A tryptophan on a helix near the end of the chain stands out in this site, with leucines and an isoleucine nearby and a cluster of arginines to one side. It belongs to the target, a winged helix-turn-helix transcriptional regulator from Synechococcales, whose partner here is a 79-residue minibinder. Every structure and binding outcome that follows is predicted, and none is measured.

Target sequence: MDYPASTLRRAQRAMVCSPFQKVLFEVMCDRSISLQTIAGAPGVQHRYTDRELPEPRVESALLWLIQVGVLRREVDGQGLTDSFRLTPLGRQLVAQPASALEGTEPSRIDWLRDTWSRWLRGRL

Starting binder sequence: HLSEEEKKEILRPKRKFALIVLAALQEHLAKNQQKLAEAIQNGDSEEEIQKFKDAVQEDQDDIQELKQFVQDSEIKLAN

The two are predicted to dock like this:
Amino acid sequence: MDYPASTLRRAQRAMVCSPFQKVLFEVMCDRSISLQTIAGAPGVQHRYTDRELPEPRVESALLWLIQVGVLRREVDGQGLTDSFRLTPLGRQLVAQPASALEGTEPSRIDWLRDTWSRWLRGRL
Amino acid sequence: HLSEEEKKEILRPKRKFALIVLAALQEHLAKNQQKLAEAIQNGDSEEEIQKFKDAVQEDQDDIQELKQFVQDSEIKLAN
Repeated sequence: MDYPASTLRRAQRAMVCSPFQKVLFEVMCDRSISLQTIAGAPGVQHRYTDRELPEPRVESALLWLIQVGVLRREVDGQGLTDSFRLTPLGRQLVAQPASALEGTEPSRIDWLRDTWSRWLRGRL
Repeated sequence: HLSEEEKKEILRPKRKFALIVLAALQEHLAKNQQKLAEAIQNGDSEEEIQKFKDAVQEDQDDIQELKQFVQDSEIKLAN
């Protein structure tokens, strides 16, 4: 599927600025992953994050990745779950050369752009 | 249902942040314009020159969006 360049840039920037490591997105190519597996000690043990993050911080970051189109929440017969999976857009971004995701620190301008995008799209 | 004053109290910090981002993007644009000019002067490849042209365009597009927001927010906050 072809996505607008702006959509790709915004989504990739959000992934780079997120607290999540590339291995999380790689595993999500195969299955959905729960919030509880990403947060706290489990997240560090799986190398999904570099440090233990509280659930609210992880959920906020995951919800932003949903907003930009990288992730969606898994649903079952009971409705929405606490598990998350890649969208087609997210799969495309994970397949790209990995240098931007492999521990590369986002630039100051990347942080400012991502934060501004989040405030605009997270509109009150 | 938010009051007009409550809407303004939310808008004020967004406008302050937008001004910070705008200033940073204007600096970033100037650096990318310089890199583009240097790439042309040095006879870099067409691919390298296009890379900087694309970066300049991205900066210009973001700057335009932010300028629009700053202008719109100024009107909404006007006394």

The starting binder meets the target with two helices. On helix 1, K14 lies against target W119 and hydrogen-bonds to its backbone, while F17 spreads across target L112, T115, W116 and W119. Farther along, A18 meets target W116, V21 meets L112, and L25 and H28 rest on I109. On binder helix 2, E58 forms salt bridges with target R9 and R13, D59 and D62 pair with target R113, and L66 and F69 press against W116. Throughout, residues numbered above 100 are the target's.

Trial 1 makes the mutation E65Y on helix 2, and predicted binding is stronger. The glutamate only grazes target W116 and L120, whereas the tyrosine settles against W116. An aromatic ring probably covers the broad indole of tryptophan better than a carboxylate can. Binder K14 also gives up its hydrogen bond to the W119 backbone and gains contact with L120. This variant becomes the running best.

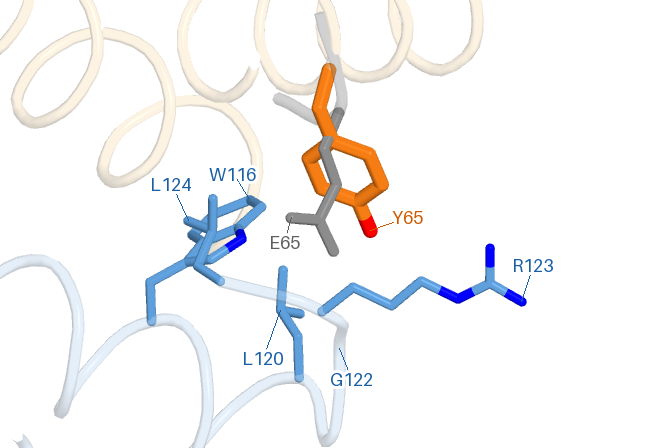
E65Y is shown near target W116, L120 and L124, with the old side chain in gray, the new one in orange and target residues in blue. In every panel, a dashed line is a polar contact in that particular model; the description keeps to bonds found in a majority of the models.

Trial 2 combines K14R+L25K+D59R and ranks far lower. The variant cannot be placed reliably on the target, so its contacts are unknown. Chemistry suggests two problems: D59R turns a partner of target R113 into a like charge, and L25K puts a charge where leucine covers the nonpolar I109. Neither can be separated from the change to binder K14, which ordinarily rests on L120.

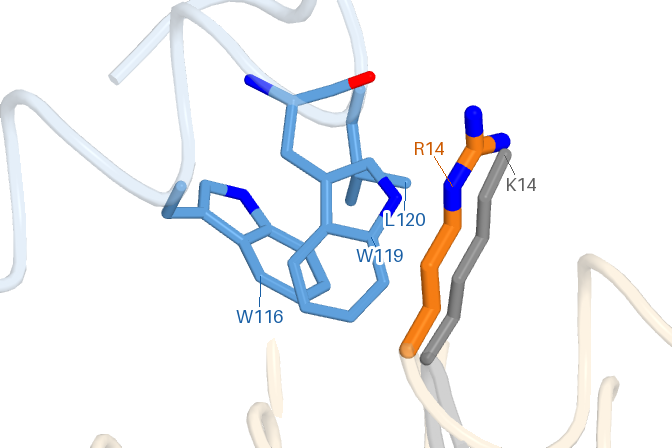
K14R, overlaid on the earlier design's pose, is shown with target W116, W119 and L120.

In trial 3, K14A leaves predicted affinity about the same. Alanine on helix 1 still touches target L120, and binder F69 picks up L124. The charge and length of the lysine therefore seem dispensable in this design. With no clear gain, the running best keeps K14.

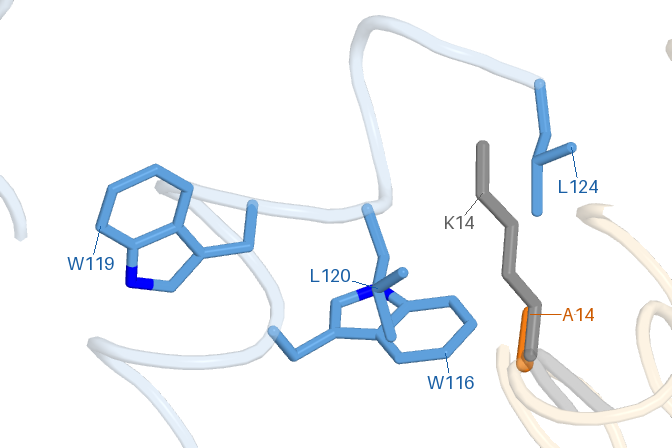
K14A is shown beside target W116, W119, L120 and L124.

Trial 4 introduces H28N+E58D, and predicted affinity rises. Asparagine rests on target I109 as histidine did. The shorter acid at binder position 58 keeps the salt bridges to target R9 and R13, and adds a salt bridge and a backbone hydrogen bond with R113. Binder I20 now reaches L112, and L25 reaches R113. Fuller pairing with the arginines may help, but either mutation could be responsible. Both join E65Y in the running best.

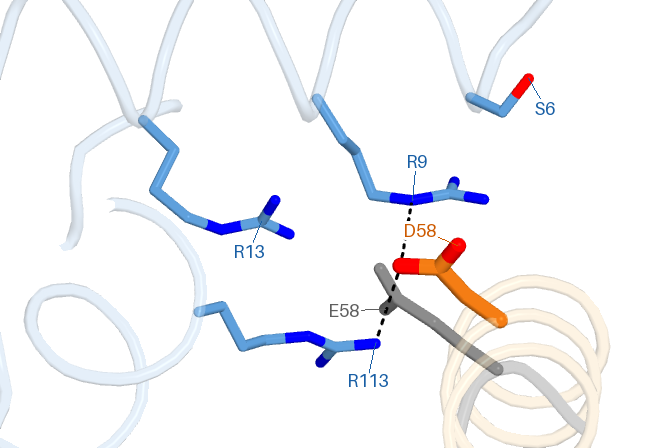
E58D is shown among target S6, R9, R13 and R113.

With K51D+L66F in trial 5, predicted binding is weaker. Both sit on helix 2, where position 51 has no lasting contact with the target as either residue. Phenylalanine at 66 meets W116 just as leucine does, but helix 1 contacts shift: K14 and F17 exchange target L120 for W119, and L25 leaves R113. The larger ring may disturb how the binder sits, although an effect of the charge reversal cannot be excluded.

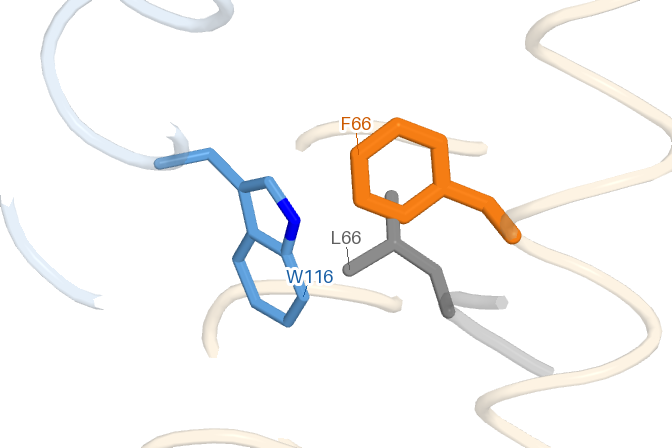
L66F is shown next to target W116.

Trial 6 tests K14V+Y65D+F69I, and predicted affinity falls sharply. No dependable bound arrangement emerges. In the running best, binder K14 touches L120 and L124, Y65 touches W116 and R121, and F69 touches W116 and L124. Shrinking them together, while putting an acid beside the tryptophan, plausibly strips too much cover from this end of the site.

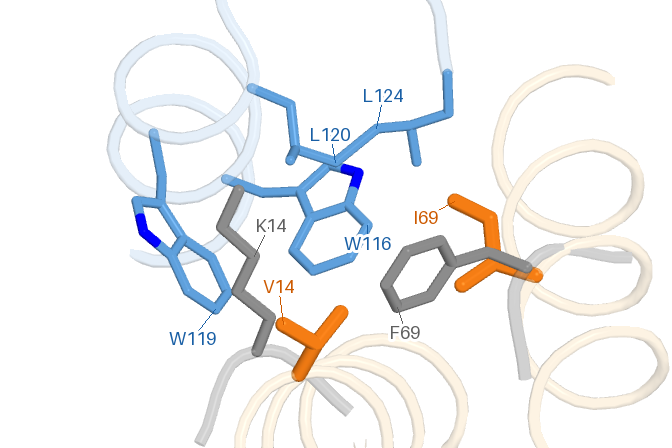
K14V and F69I are shown with target W116, W119, L120 and L124.

Trial 7 takes L66F alone, and the design ranks lower. The new ring touches target W116 and L124, and binder Y65 gains a hydrogen bond to W116. On helix 1, however, F17 loses W111 and L120, I20 loses L112, and K14 and F17 take up contact with W119. The mutation is thus unfavorable in this background even without K51D, perhaps because extra bulk on one helix compromises the fit of the other.

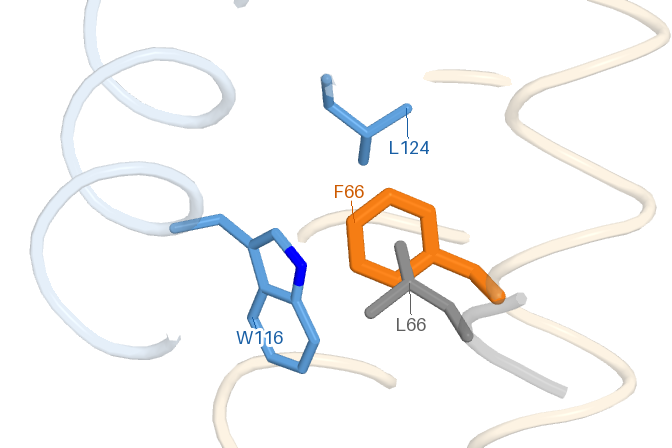
L66F is shown with target W116 and L124.

Trial 8, N28D+D58E+Y65E, gives weaker predicted binding. Binder position 28 leaves I109 and only brushes R113. Glutamate at 58 still pairs with target R9 and R13 but lacks the salt bridge and hydrogen bond to R113, and glutamate at 65 scarcely reaches W116. Since these mutations undo or replace all the changes kept so far, a decline is understandable, though it cannot be divided among them.

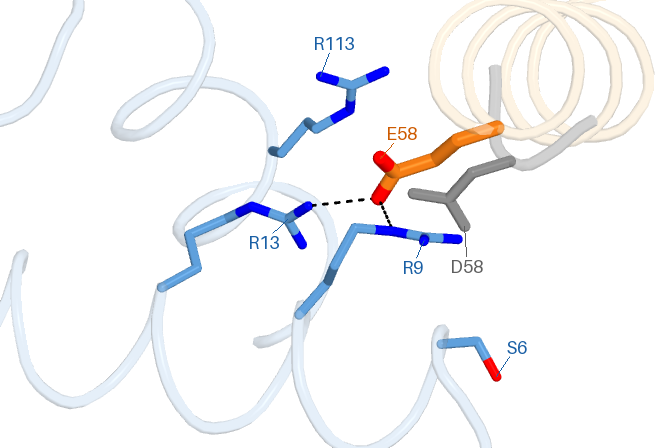
D58E is shown near target S6, R9, R13 and R113.

In trial 9, A18G+A24S+D59A ranks far lower. Glycine at binder position 18 nearly loses touch with W116, while serine at 24 stays on the fringe of the interface, like the alanine it replaces. Alanine at 59 cannot form the salt bridge to R113. That missing charge is a likely cause, and glycine, which favors helices much less than alanine does, may add to the cost.

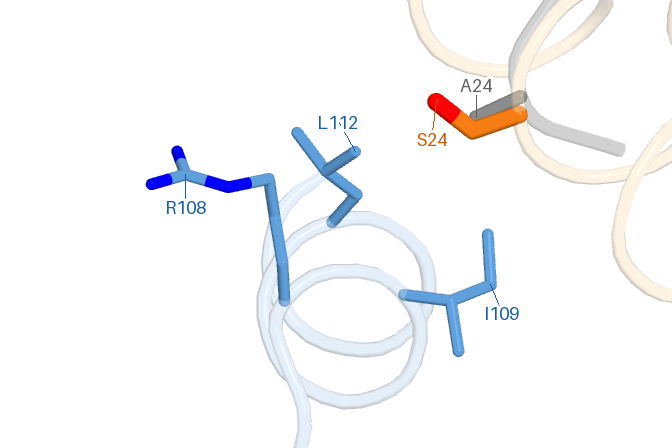
A24S is shown beside target R108, I109 and L112.

Trial 10 pairs A30V+D62S, and predicted binding is much weaker. Binder position 30 makes no consistent target contact before or after. Serine at 62 hydrogen-bonds to R113 in place of the aspartate's salt bridge. Elsewhere, binder D58 loses its backbone hydrogen bond with R113, F17 loses W111 and Y65 loses R121, although L66 gains L124. A neutral hydroxyl appears to be a poor substitute for an acid here, with the caveat that A30V is not tested separately.

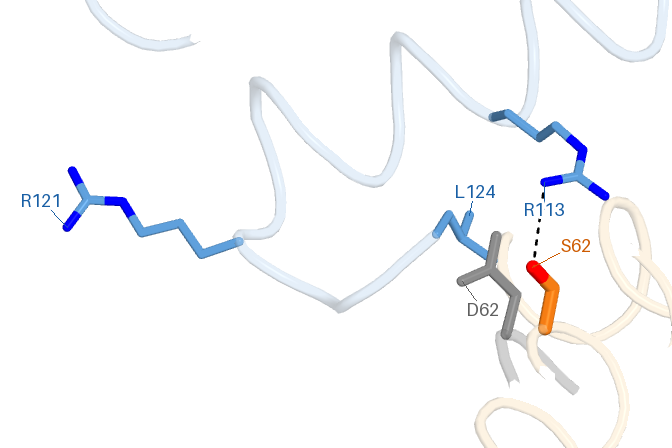
D62S is shown with target R113, R121 and L124.

Trial 11 changes a patch of helix 2 with Y65F+L66F+F69V, and predicted affinity falls steeply. Each new side chain still touches W116, but position 65 loses R121 and position 69 loses L124. Binder K14 also leaves L120, L25 leaves R113, and D58 no longer pairs with target R13. Merely surrounding the tryptophan with nonpolar groups seems insufficient; their shapes, or the tyrosine hydroxyl, may matter too.

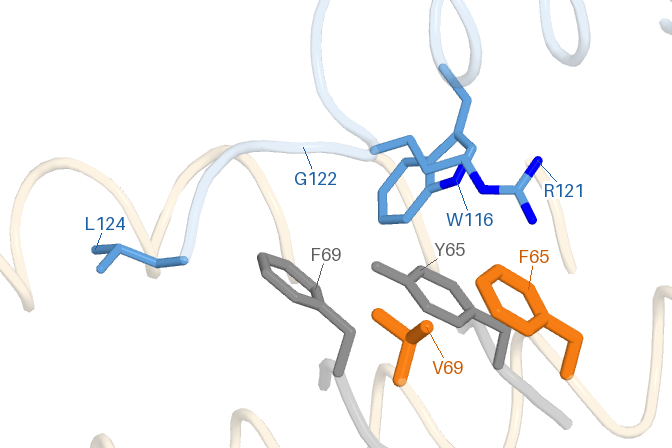
Y65F and F69V are shown near target W116, R121 and L124.

Trial 12 makes F69I by itself and ranks about level with the running best. Isoleucine keeps the contact with W116 but not with L124. Binder F17 loses W111, I20 loses L112, and D58 loses its salt bridge to target R13, so the contacts do not explain why the ranking holds. An aromatic ring is apparently optional at 69. The trial 4 design remains the running best.

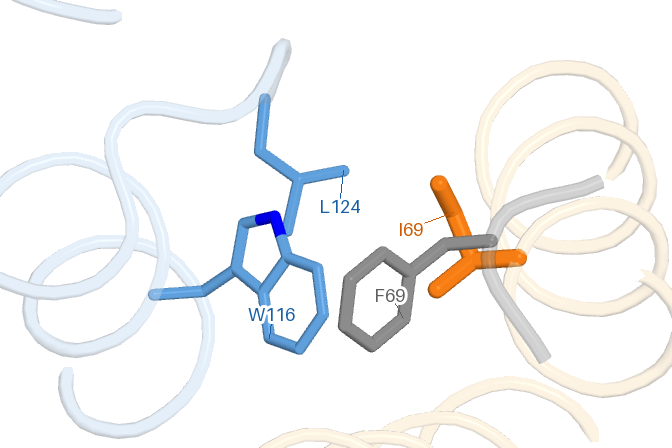
F69I is shown beside target W116 and L124.

Trial 13 brings together D58E+L66F+F69I, and predicted binding is much stronger. Binder E58 now forms salt bridges with target R9, R13 and R113. F66 and I69 both lie against W116, and Y65 gains a hydrogen bond to it. Some packing is lost, between binder K14 and L120, L25 and R113, and Y65 and R121.

The mutations do not simply add up: L66F alone ranks lower, and F69I alone changes little. One reading is that the smaller residue at 69 makes room for a ring at 66, about a helical turn away. Trial 11 makes a similar exchange and fares badly, however, so any such benefit would depend on isoleucine rather than valine, on the tyrosine at 65, or on the glutamate at 58. All three mutations pass into the running best.

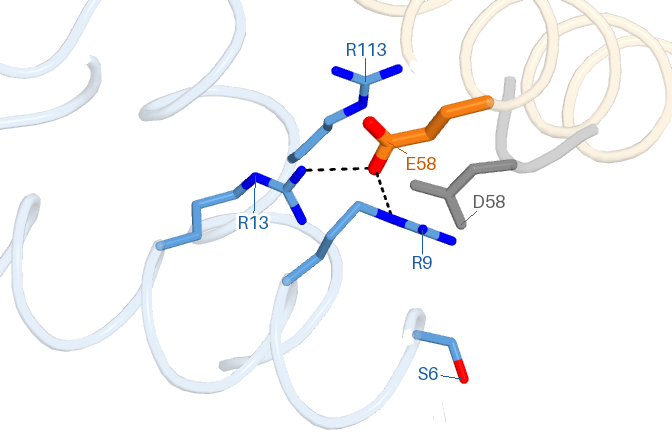
D58E is shown among target S6, R9, R13 and R113.

In trial 14, the single mutation D59N makes predicted affinity fall sharply. Asparagine is nearly the same size and shape as aspartate but lacks the charge needed for a salt bridge with target R113, and the binder no longer has a well-defined position on the target. This isolated change argues strongly for a negative charge at 59, and agrees with the variants carrying arginine or alanine there.

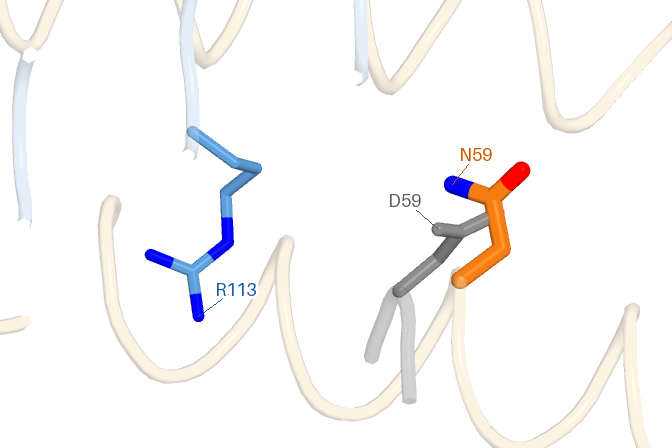
D59N is shown next to target R113.

Trial 15 installs K14Y+F17W+D62W and ranks far lower. The modelled complex is too uncertain to read. In the running best, binder F17 nestles among W111, L112, T115, W116 and L120, where tryptophan may not fit. D62W removes an acid from R113, and K14Y replaces a residue that touches W116 and hydrogen-bonds to the L120 backbone. Any of these could contribute.

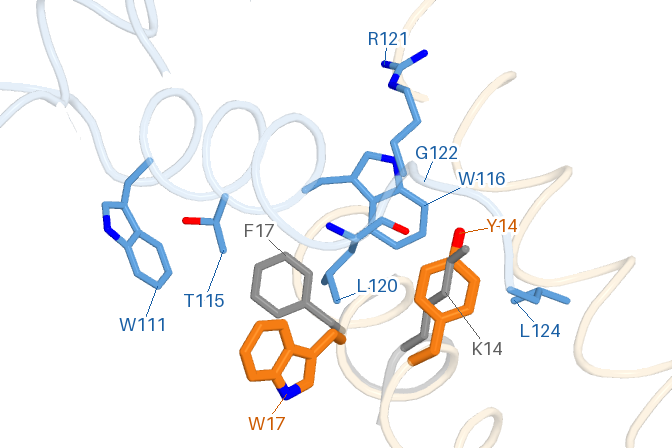
K14Y and F17W, overlaid on the earlier design's pose, are shown with target W111, T115, W116 and L120.

With I20P+E58I in trial 16, predicted binding is far weaker, and no trustworthy placement is found. Proline replaces a side chain that touches target L112 and, lacking a backbone amide hydrogen, is likely to distort helix 1. Isoleucine at 58 cannot pair with target R9, R13 or R113. Damage to the fold and loss of charge are both plausible explanations.

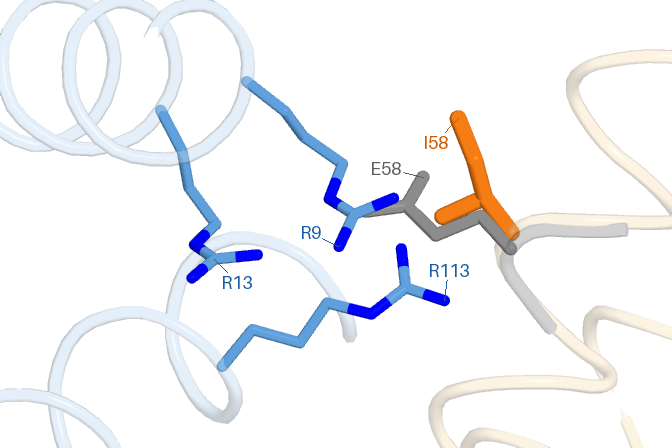
E58I is shown near target R9, R13 and R113.

Trial 17 makes E9A+N32D on binder helix 1, and predicted affinity is essentially unchanged. Neither position engages the target steadily in either form, which probably explains the tolerance. These mutations are not carried forward.

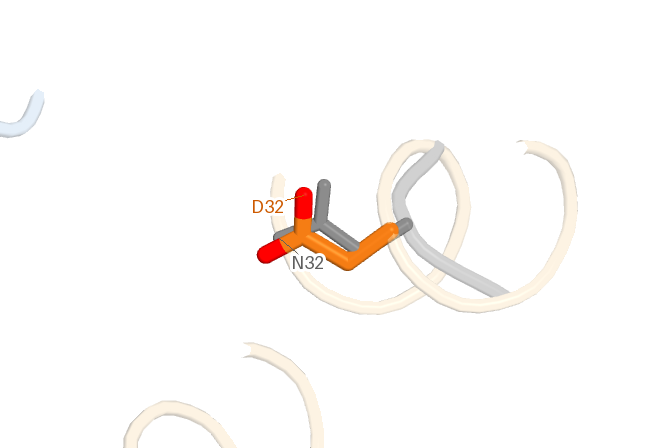
N32D is shown on the binder, with no target residue close enough to be drawn.

Trial 18 tries I20R+I69S, which ranks far lower and leaves the binding arrangement unresolved. The original isoleucines lie against target L112 and W116, respectively. A charged arginine and a small polar serine are probably poor matches for those nonpolar surfaces, though their separate costs are unknown.

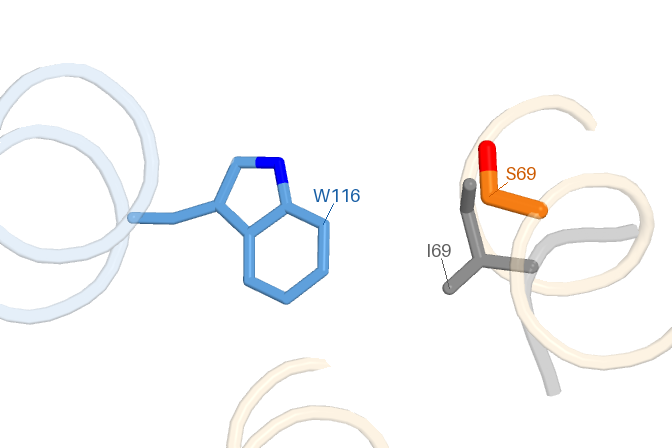
I69S, overlaid on the earlier design's pose, is shown with target W116.

The best design overall comes from trial 13. It carries H28N+E65Y+L66F+F69I, with position 58 back at its original glutamate. It ranks far higher than the start, and its interface is predicted with confidence.

Final binder sequence: HLSEEEKKEILRPKRKFALIVLAALQENLAKNQQKLAEAIQNGDSEEEIQKFKDAVQEDQDDIQYFKQIVQDSEIKLAN

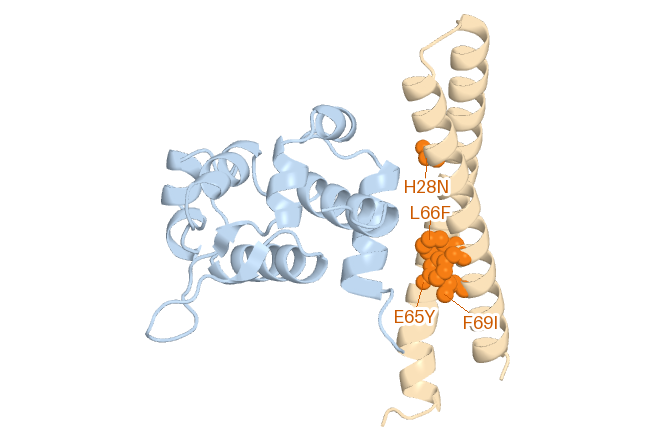
The whole final complex is shown with the target in pale blue, the binder in pale orange and the side chains that differ from the start as orange spheres.

Against this target, the predictions favor acids facing the arginines and fitted nonpolar side chains around the tryptophan. On binder helix 2, D59 and D62 pair with R113, while an acid at 58, either glutamate or aspartate depending on its surroundings, also reaches target R9 and R13. The evidence for charge is cleanest at 59. Around W116, the favored set is a tyrosine at 65, able both to pack and to hydrogen-bond, with phenylalanine at 66 and isoleucine at 69, a pairing seen only alongside E58.

Helix 1 completes the modelled interface, with F17 spanning the target surface from W111 to L120, A18 against W116, I20 and V21 on L112, L25 and N28 on I109, and L11 on L124. These roles rest mainly on contacts rather than isolated mutations. Binder position 14 tolerates alanine where tested, and positions 9 and 32 appear permissive. The predictions disfavor variants that neutralize or reverse the acids, put charges against the nonpolar patch, or place glycine or proline within helix 1. They also disfavor added bulk at 66 on its own, so the residues around W116 are best judged as a group.